# Shaping a nanobody against a Treponema oxidase-family protein

Our target was a protein from Treponema, a member of the pyridoxamine 5'-phosphate oxidase family. The site on its surface combined a helix bearing small hydrophobic side chains with a neighboring strand that ran into a cluster of glutamates.

Here is the target: MAWTQEKALTYAEEAQSAILVTVTEGGLPEVRHVGGYGIVTSEKGAIFYLNTGKDSAKVAQIARNPSVSLIFQHGHQDGLKNVTLYGKARLAAEEERPEAEAAIHKRRPQAVFDDTKVIVKVQVEKIKVLDFSEEVKVQEIKL

And here is the starting nanobody: EVQLVESGGGLVQAGGSLRLSCVASGITLGSNQLAWYRQPPGNERDWVATIFRKLTFYADSVKGRFTVSRDNAKNTLYLQMNSLEPEDTATYYCWDGYYDIWGQGTLVTVSS

Structure prediction before any mutation:
Amino acid sequence: MAWTQEKALTYAEEAQSAILVTVTEGGLPEVRHVGGYGIVTSEKGAIFYLNTGKDSAKVAQIARNPSVSLIFQHGHQDGLKNVTLYGKARLAAEEERPEAEAAIHKRRPQAVFDDTKVIVKVQVEKIKVLDFSEEVKVQEIKL
Amino acid sequence: EVQLVESGGGLVQAGGSLRLSCVASGITLGSNQLAWYRQPPGNERDWVATIFRKLTFYADSVKGRFTVSRDNAKNTLYLQMNSLEPEDTATYYCWDGYYDIWGQGTLVTVSS
């Protein structure tokens, strides 16, 4: 039962939270939990949108270095499975806000989009799936 | 035709100032994430500054000396470069993150 792109993205969308990895100015990875996100699929691939504080360290880091990854876990009930998304991040333009807000609201209906926030857009370039219940335990999907 | 065109580069003495312009045609810069990059001779392209709405971000090497700004009425991105150093010598490129397009670059040479 190989994982499809759709299955992997659904897994990520249904996760309780994600860990976002950014690159600091010194080249070190920095990590934090994020929860105010949504995922959209389109003819141009997959997009991860995140509502976050405009003055946060992650926003400044993304402005310098757009390389990011995200790992998703559902908790301990399913055994060891995870999905990792790799991509390039930027700040979403005004034209992208309706799509982004809809995707985020689907997961977090209480999300607030005020002037203290920005939306980060990640264009997904690669998906990595780890699933120890499969015969082939590691799968990569390039987008 | 969609394009970004940089101008304002040239030869300047150390300690001097230049203002670069990046004029967009065929697109509106609007509130897009916009950035300046530079490529020193024989080196890789480095990030210099980003503007998104009223937020600005700068590389440490230029912080306090360079100012990025945008004039939406003129559809133009600017980079004001003060206290120039020989290490600022590079071809400077503008980038629109929404459209993912680059200008052709403008050369800045800072002599000692």

Residues are numbered sequentially along each chain, not by an antibody scheme. Nothing here was measured: the structures were predicted, and each ranking reflects a computed assessment of the interface.

At the outset, the nanobody's CDR2 and framework Trp47 covered the target helix around Ala63, while CDR1 and CDR3 met the target stretch from Arg90 to Glu96. Each design was made from, and compared with, the best one so far, which we'll call the baseline.

## Q33E+F57M

In CDR1, Gln33 hydrogen-bonded to the backbone of target Leu91, and in CDR2, Phe57 lay against target Val59, Ala60 and Ala63. With glutamate and methionine in their places, the design ranked lower.

Both new residues kept those contacts, and Glu33 added packing against Leu91, but binder Thr50 lost its hold on target Ala63. That loss may have mattered, as may the cost of partly burying a charge. The pairing left the cause open.

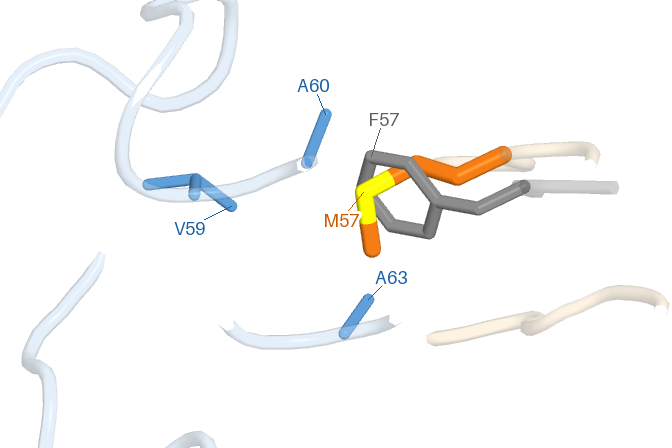
F57M beside target Val59, Ala60 and Ala63, with the old side chain in gray, the new one in orange and target residues in blue. Each close-up shows one of several predicted models, with close polar atoms joined by dashes; the text counts only contacts that most of the models share.

## L55I+Y98T

Binder Leu55, which rested on target Lys54, became isoleucine, and binder Tyr98, which covered target Ala93 and Glu96, became threonine. This design ranked far lower.

The nanobody could no longer be placed reliably, so there were no contacts to interpret. Both replacements branch close to the backbone, and either might have disturbed its loop.

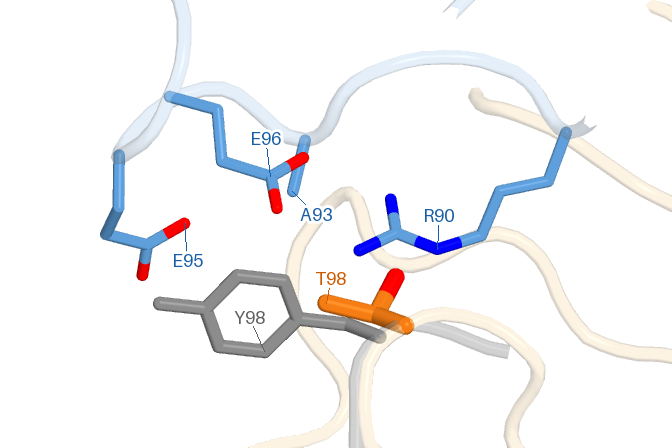
Y98T, overlaid on the earlier design's pose, with target Arg90, Ala93, Glu95 and Glu96.

## S31R

Ser31 in CDR1 only grazed target Glu94. Putting a long, positively charged arginine there left the ranking about the same, and the mutation was not kept.

Arg31 did reach Glu94 and form a salt bridge, while binder Thr50 lost its hydrogen bond to the backbone of target Ala63. Perhaps the changes offset each other, or an exposed salt bridge was worth little in competition with water.

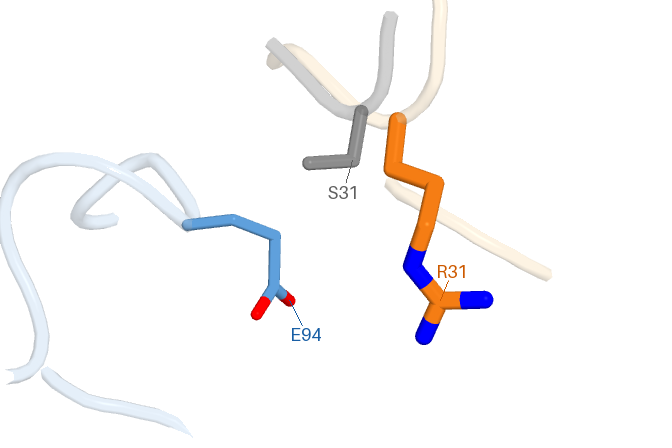
S31R beside target Glu94.

## L55Y

Here binder Leu55, the neighbor of target Lys54, was changed on its own to tyrosine. The result ranked far below the baseline.

No dependable binding arrangement emerged. A bulky ring may have fitted poorly at this CDR2 turn, and since the design carrying isoleucine had also fallen, leucine's particular shape may have mattered.

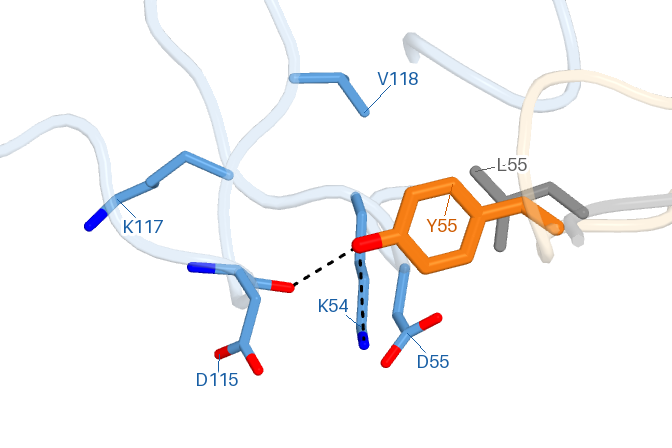
L55Y with target Lys54, Asp55, Asp115, Lys117 and Val118.

## S31T

Threonine added a methyl group to binder Ser31, at the fringe of target Glu94. The ranking hardly moved, and the starting nanobody remained the baseline.

Thr31 brushed Glu94 just as lightly, so the extra methyl apparently found nothing useful to do.

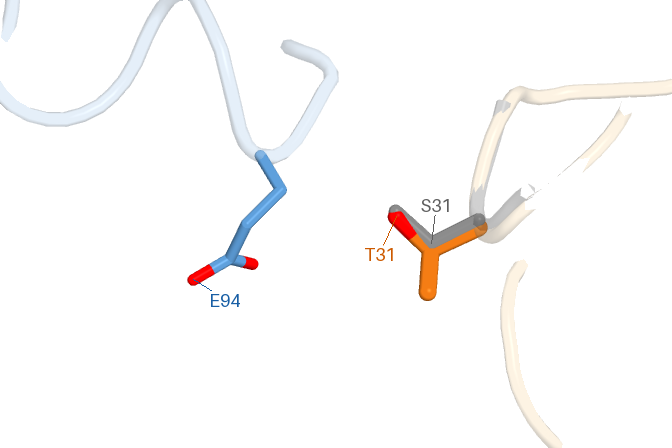
S31T beside target Glu94.

## R53K+F57M

Binder Arg53 sat near another positive charge, target Arg97, and binder Phe57 covered target Val59, Ala60 and Ala63. With lysine and methionine substituted, the design ranked higher and became the baseline.

Lys53 was still near Arg97, but now lay against target Glu94 and formed a salt bridge with it. Met57 kept the helix contacts. Elsewhere, binder Gln33 settled against target Leu91, while binder Thr50 lost its hydrogen bond and binder Leu55 eased away from target Lys54. The salt bridge is a plausible explanation, although neither mutation was tested alone.

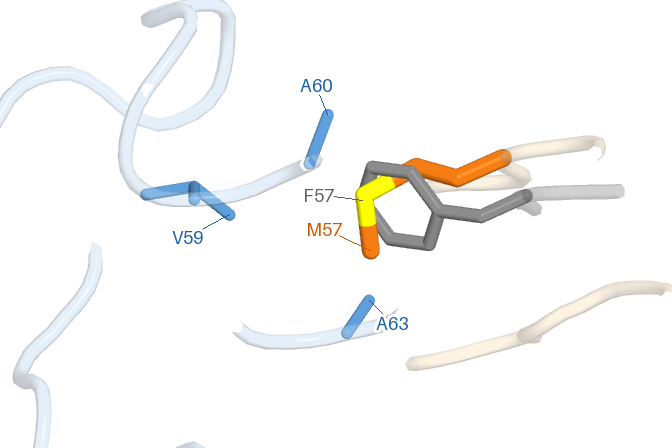
F57M with target Val59, Ala60 and Ala63.

## S31R+Q33E

Two CDR1 mutations now came together: arginine for Ser31, which skimmed target Glu94, and glutamate for Gln33, which packed against target Leu91 and bonded to its backbone. The combination ranked far lower.

Arg31 touched Glu94 without a salt bridge, Glu33 kept the Leu91 contacts, and binder Thr50 came away from target Ala63. Because S31R had been neutral on the earlier baseline, suspicion falls on Q33E. Both designs containing it lost the Thr50 packing, and a carboxylate may be uncomfortable so close to the target's backbone.

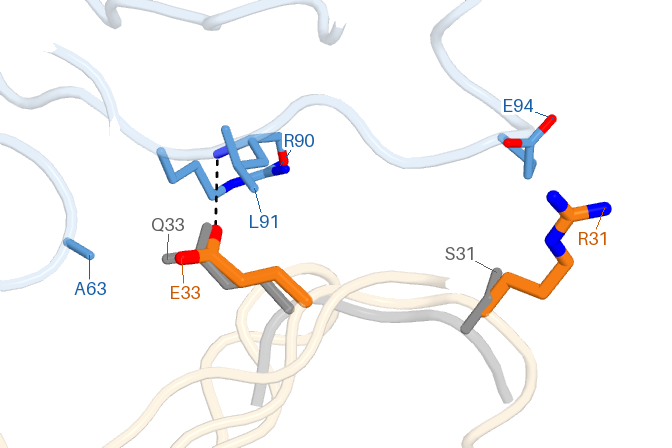
Q33E and S31R with target Ala63, Arg90, Leu91 and Glu94.

## L55Y+Y98K

By now binder Leu55 made only glancing contact with target Lys54, Asp55 and Val59, while binder Tyr98 still lay on target Ala93 and Glu96. Changing them to tyrosine and lysine, respectively, sent the ranking far lower.

The prediction gave no trustworthy placement. L55Y had done that alone, so we learned little about lysine at position 98.

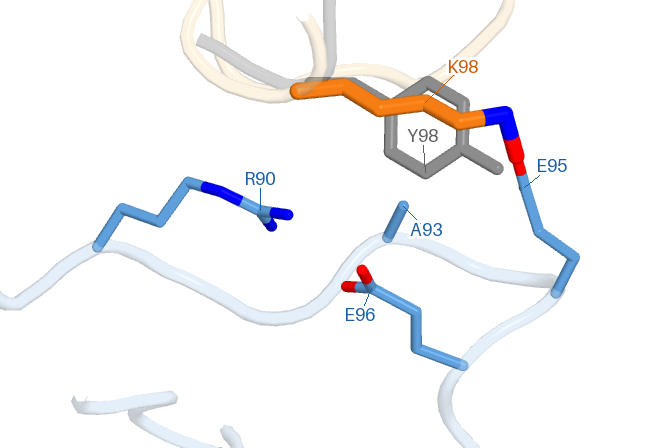
Y98K with target Arg90, Ala93, Glu95 and Glu96.

## G97P+D100E

In CDR3, Gly97 hydrogen-bonded through its backbone to target Arg90, and Asp100 had no lasting contact with the target. The design with proline and glutamate at these positions ranked higher, and both mutations were carried forward.

Pro97 packed against Arg90 in place of the hydrogen bond, while Glu100 stayed out of contact. Over in CDR1, Asn32 gained packing against target Ala93 and hydrogen bonds to target Glu95 and the backbone of Glu94. Proline restricts a backbone that glycine leaves flexible, so it may have helped seat the neighboring loop, though D100E could also have contributed.

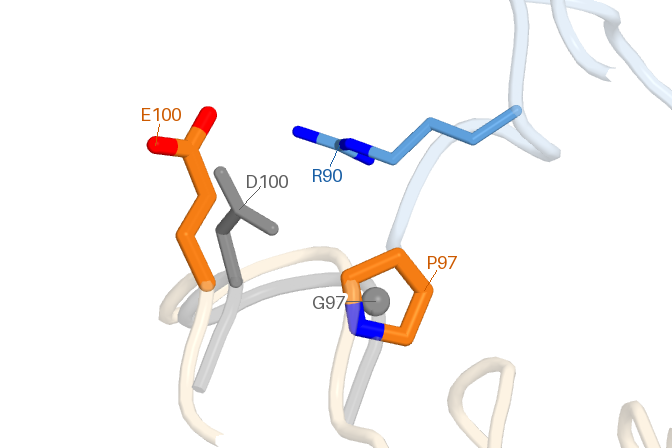
G97P and D100E with target Arg90.

## Q33K+Y98L

Lysine replaced binder Gln33, the partner of target Leu91, and leucine replaced binder Tyr98, which now spanned target Arg90, Ala93 and Glu96. Against the new baseline, this ranked far lower.

The modelled complex was too uncertain to read. Lysine might have brought an unwelcome positive charge near target Arg90, but its effect could not be separated from the leucine's.

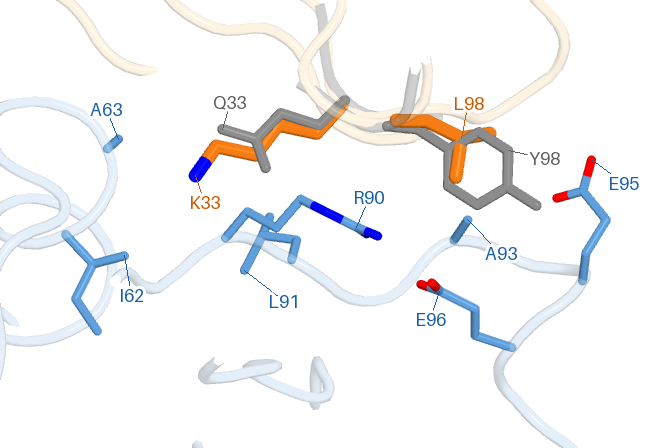
Y98L and Q33K, overlaid on the earlier design's pose, with target Ile62, Ala63, Arg90, Leu91, Ala93, Glu95 and Glu96.

## Q33F+Y98N

At the same binder positions, Gln33 on target Leu91 became phenylalanine, and Tyr98 on target Arg90, Ala93 and Glu96 became asparagine. This pair also ranked far lower.

Again there was no reliable placement. Phenylalanine is bulky and its side chain cannot make glutamine's hydrogen bond, which could explain the fall, but Y98N remained a possible cause too.

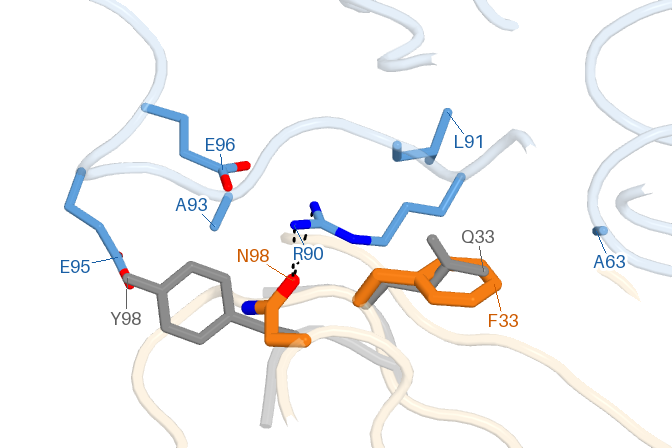
Y98N and Q33F with target Ala63, Arg90, Leu91, Ala93, Glu95 and Glu96.

## Y98Q

Next binder Tyr98 changed alone, with glutamine replacing the ring that lay across target Arg90, Ala93 and Glu96. The design ranked about level with the baseline, and tyrosine stayed.

Gln98 kept the Arg90 packing and traded the rest for a hydrogen bond to target Glu95, which may have compensated. So the ring was dispensable here. That hints that the partner mutations drove the earlier falls, although glutamine cannot speak for every substitute.

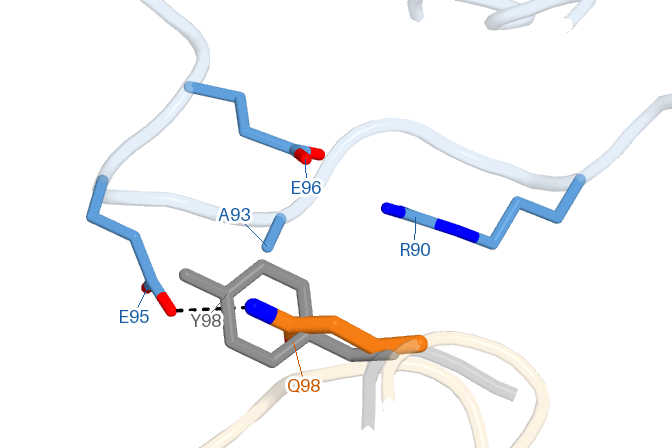
Y98Q with target Arg90, Ala93, Glu95 and Glu96.

## F52W+K53E

In CDR2, Phe52 nestled against target Leu91 and Val118, and Lys53 paired with target Glu94. Tryptophan and glutamate in their places gave a design that ranked far lower.

Trp52 kept the same hydrophobic partners, and binder Ser31 gained a hydrogen bond to Glu94. But the salt bridge was gone, and Glu53 put a negative charge beside that glutamate. Charge reversal is the likelier cause, though tryptophan's bulk was not ruled out.

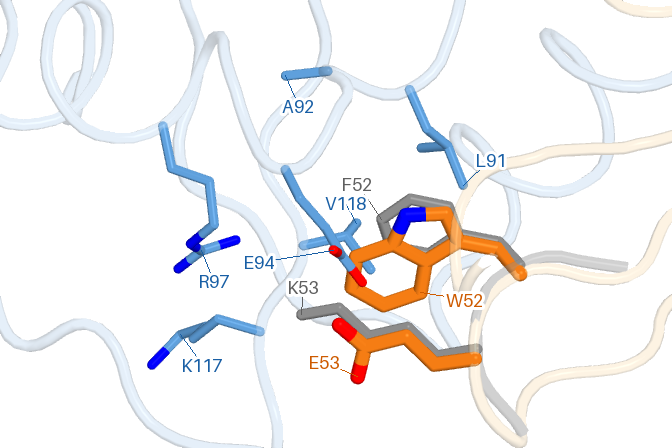
F52W and K53E with target Leu91, Ala92, Glu94, Arg97, Lys117 and Val118.

## N32A

Binder Asn32 touched target Ala93 and hydrogen-bonded to target Glu95 and the Glu94 backbone. When it was trimmed to alanine, the design ranked lower.

Ala32 held no stable contact. With only this mutation in play, we can reasonably infer that the amide's interactions had been supporting the interface.

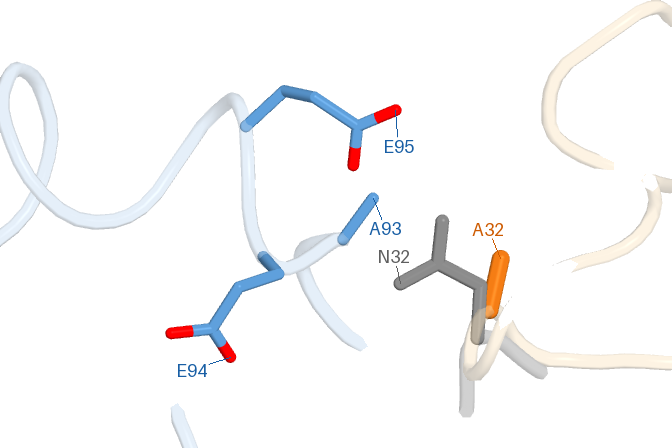
N32A with target Ala93, Glu94 and Glu95.

## Y99R

Tyr99 in CDR3 had no consistent partner on the target. With arginine there, the design ranked higher and took over as the baseline.

Arg99 merely brushed target Glu95, so direct contacts hardly explain the gain. A positive charge near the target's run of glutamates may have helped through longer-range attraction.

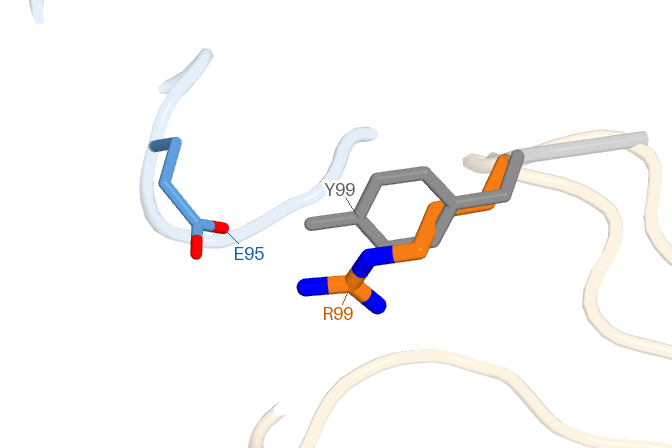
Y99R beside target Glu95.

## S31T+M57L

Binder Ser31, just within reach of target Glu94, became threonine, and binder Met57, stretched over target Val59, Ala60 and Ala63, became leucine. The ranking was essentially unchanged, and neither mutation was adopted.

Thr31 stayed peripheral, and Leu57 packed only against Ala60. Full coverage of this helix patch was apparently not required.

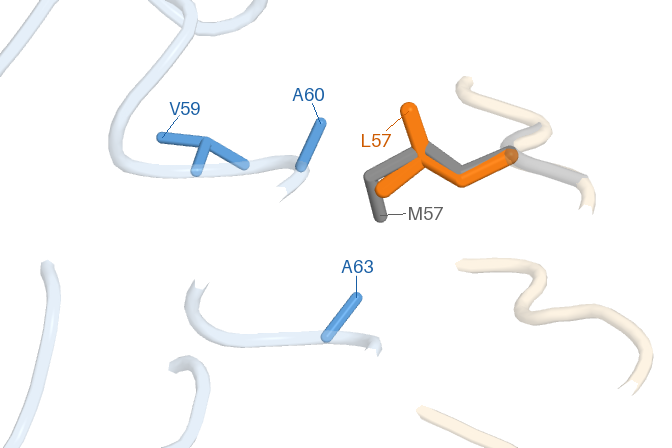
M57L with target Val59, Ala60 and Ala63.

## S31K+Y98S

Lysine replaced binder Ser31 at the edge of target Glu94, and serine replaced binder Tyr98, which by then covered target Arg90, Ala93, Glu95 and Glu96. This design ranked lower and was set aside.

Lys31 found no steady partner, and Ser98 retained only Arg90. Binder Asn32 also lost its bond to target Glu95, and binder Gln33 its packing against target Leu91. Since position 31 had tolerated other changes, the likelier explanation is that serine was too short to stand in for tyrosine.

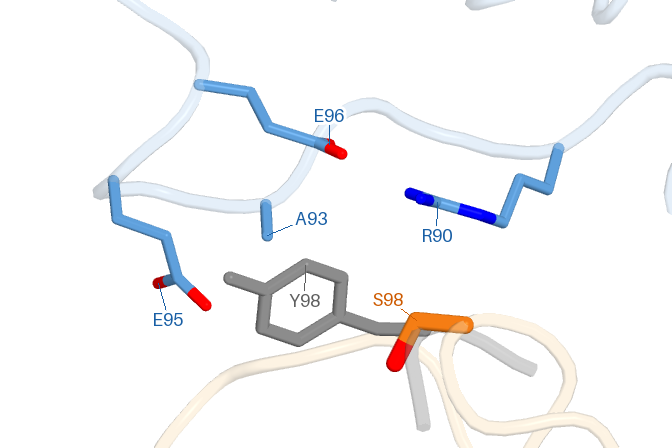
Y98S with target Arg90, Ala93, Glu95 and Glu96.

## R53K+F57M+G97P+Y99R+D100E together

The best design overall was the baseline established by Y99R. It ranked far higher than the starting nanobody, and its interface was predicted with confidence.

Here is its sequence: EVQLVESGGGLVQAGGSLRLSCVASGITLGSNQLAWYRQPPGNERDWVATIFKKLTMYADSVKGRFTVSRDNAKNTLYLQMNSLEPEDTATYYCWDPYREIWGQGTLVTVSS

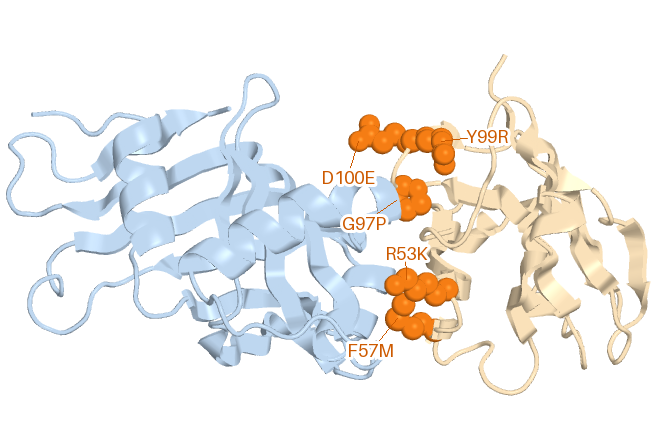
The whole final complex, with the target in pale blue, the binder in pale orange and side chains that differ from the start as orange spheres.

So what did this target want from a binder? Along its Leu91 to Glu95 stretch, the predictions favored neutral amides that could hydrogen-bond to the backbone: binder Asn32 and, judging from paired mutations, Gln33. Near the target's glutamates they favored positive charge, as in binder Lys53 and Arg99, though placement mattered, since arginine at 31 brought no gain.

The favored hydrophobic contacts put binder Phe52 on target Leu91 and Val118, with binder Trp47, Thr50 and either methionine or leucine at 57 on the helix. In CDR3, the predictions favored Pro97 against target Arg90, introduced together with Glu100, and a side chain at 98 long enough to reach the target's glutamates, such as tyrosine or glutamine.

They argued against tyrosine at binder position 55 and against removing the amide at 32. Less certainly, because the mutations came in pairs, they disfavored a negative charge at 53, a charged or aromatic residue at 33, and a very short side chain at 98.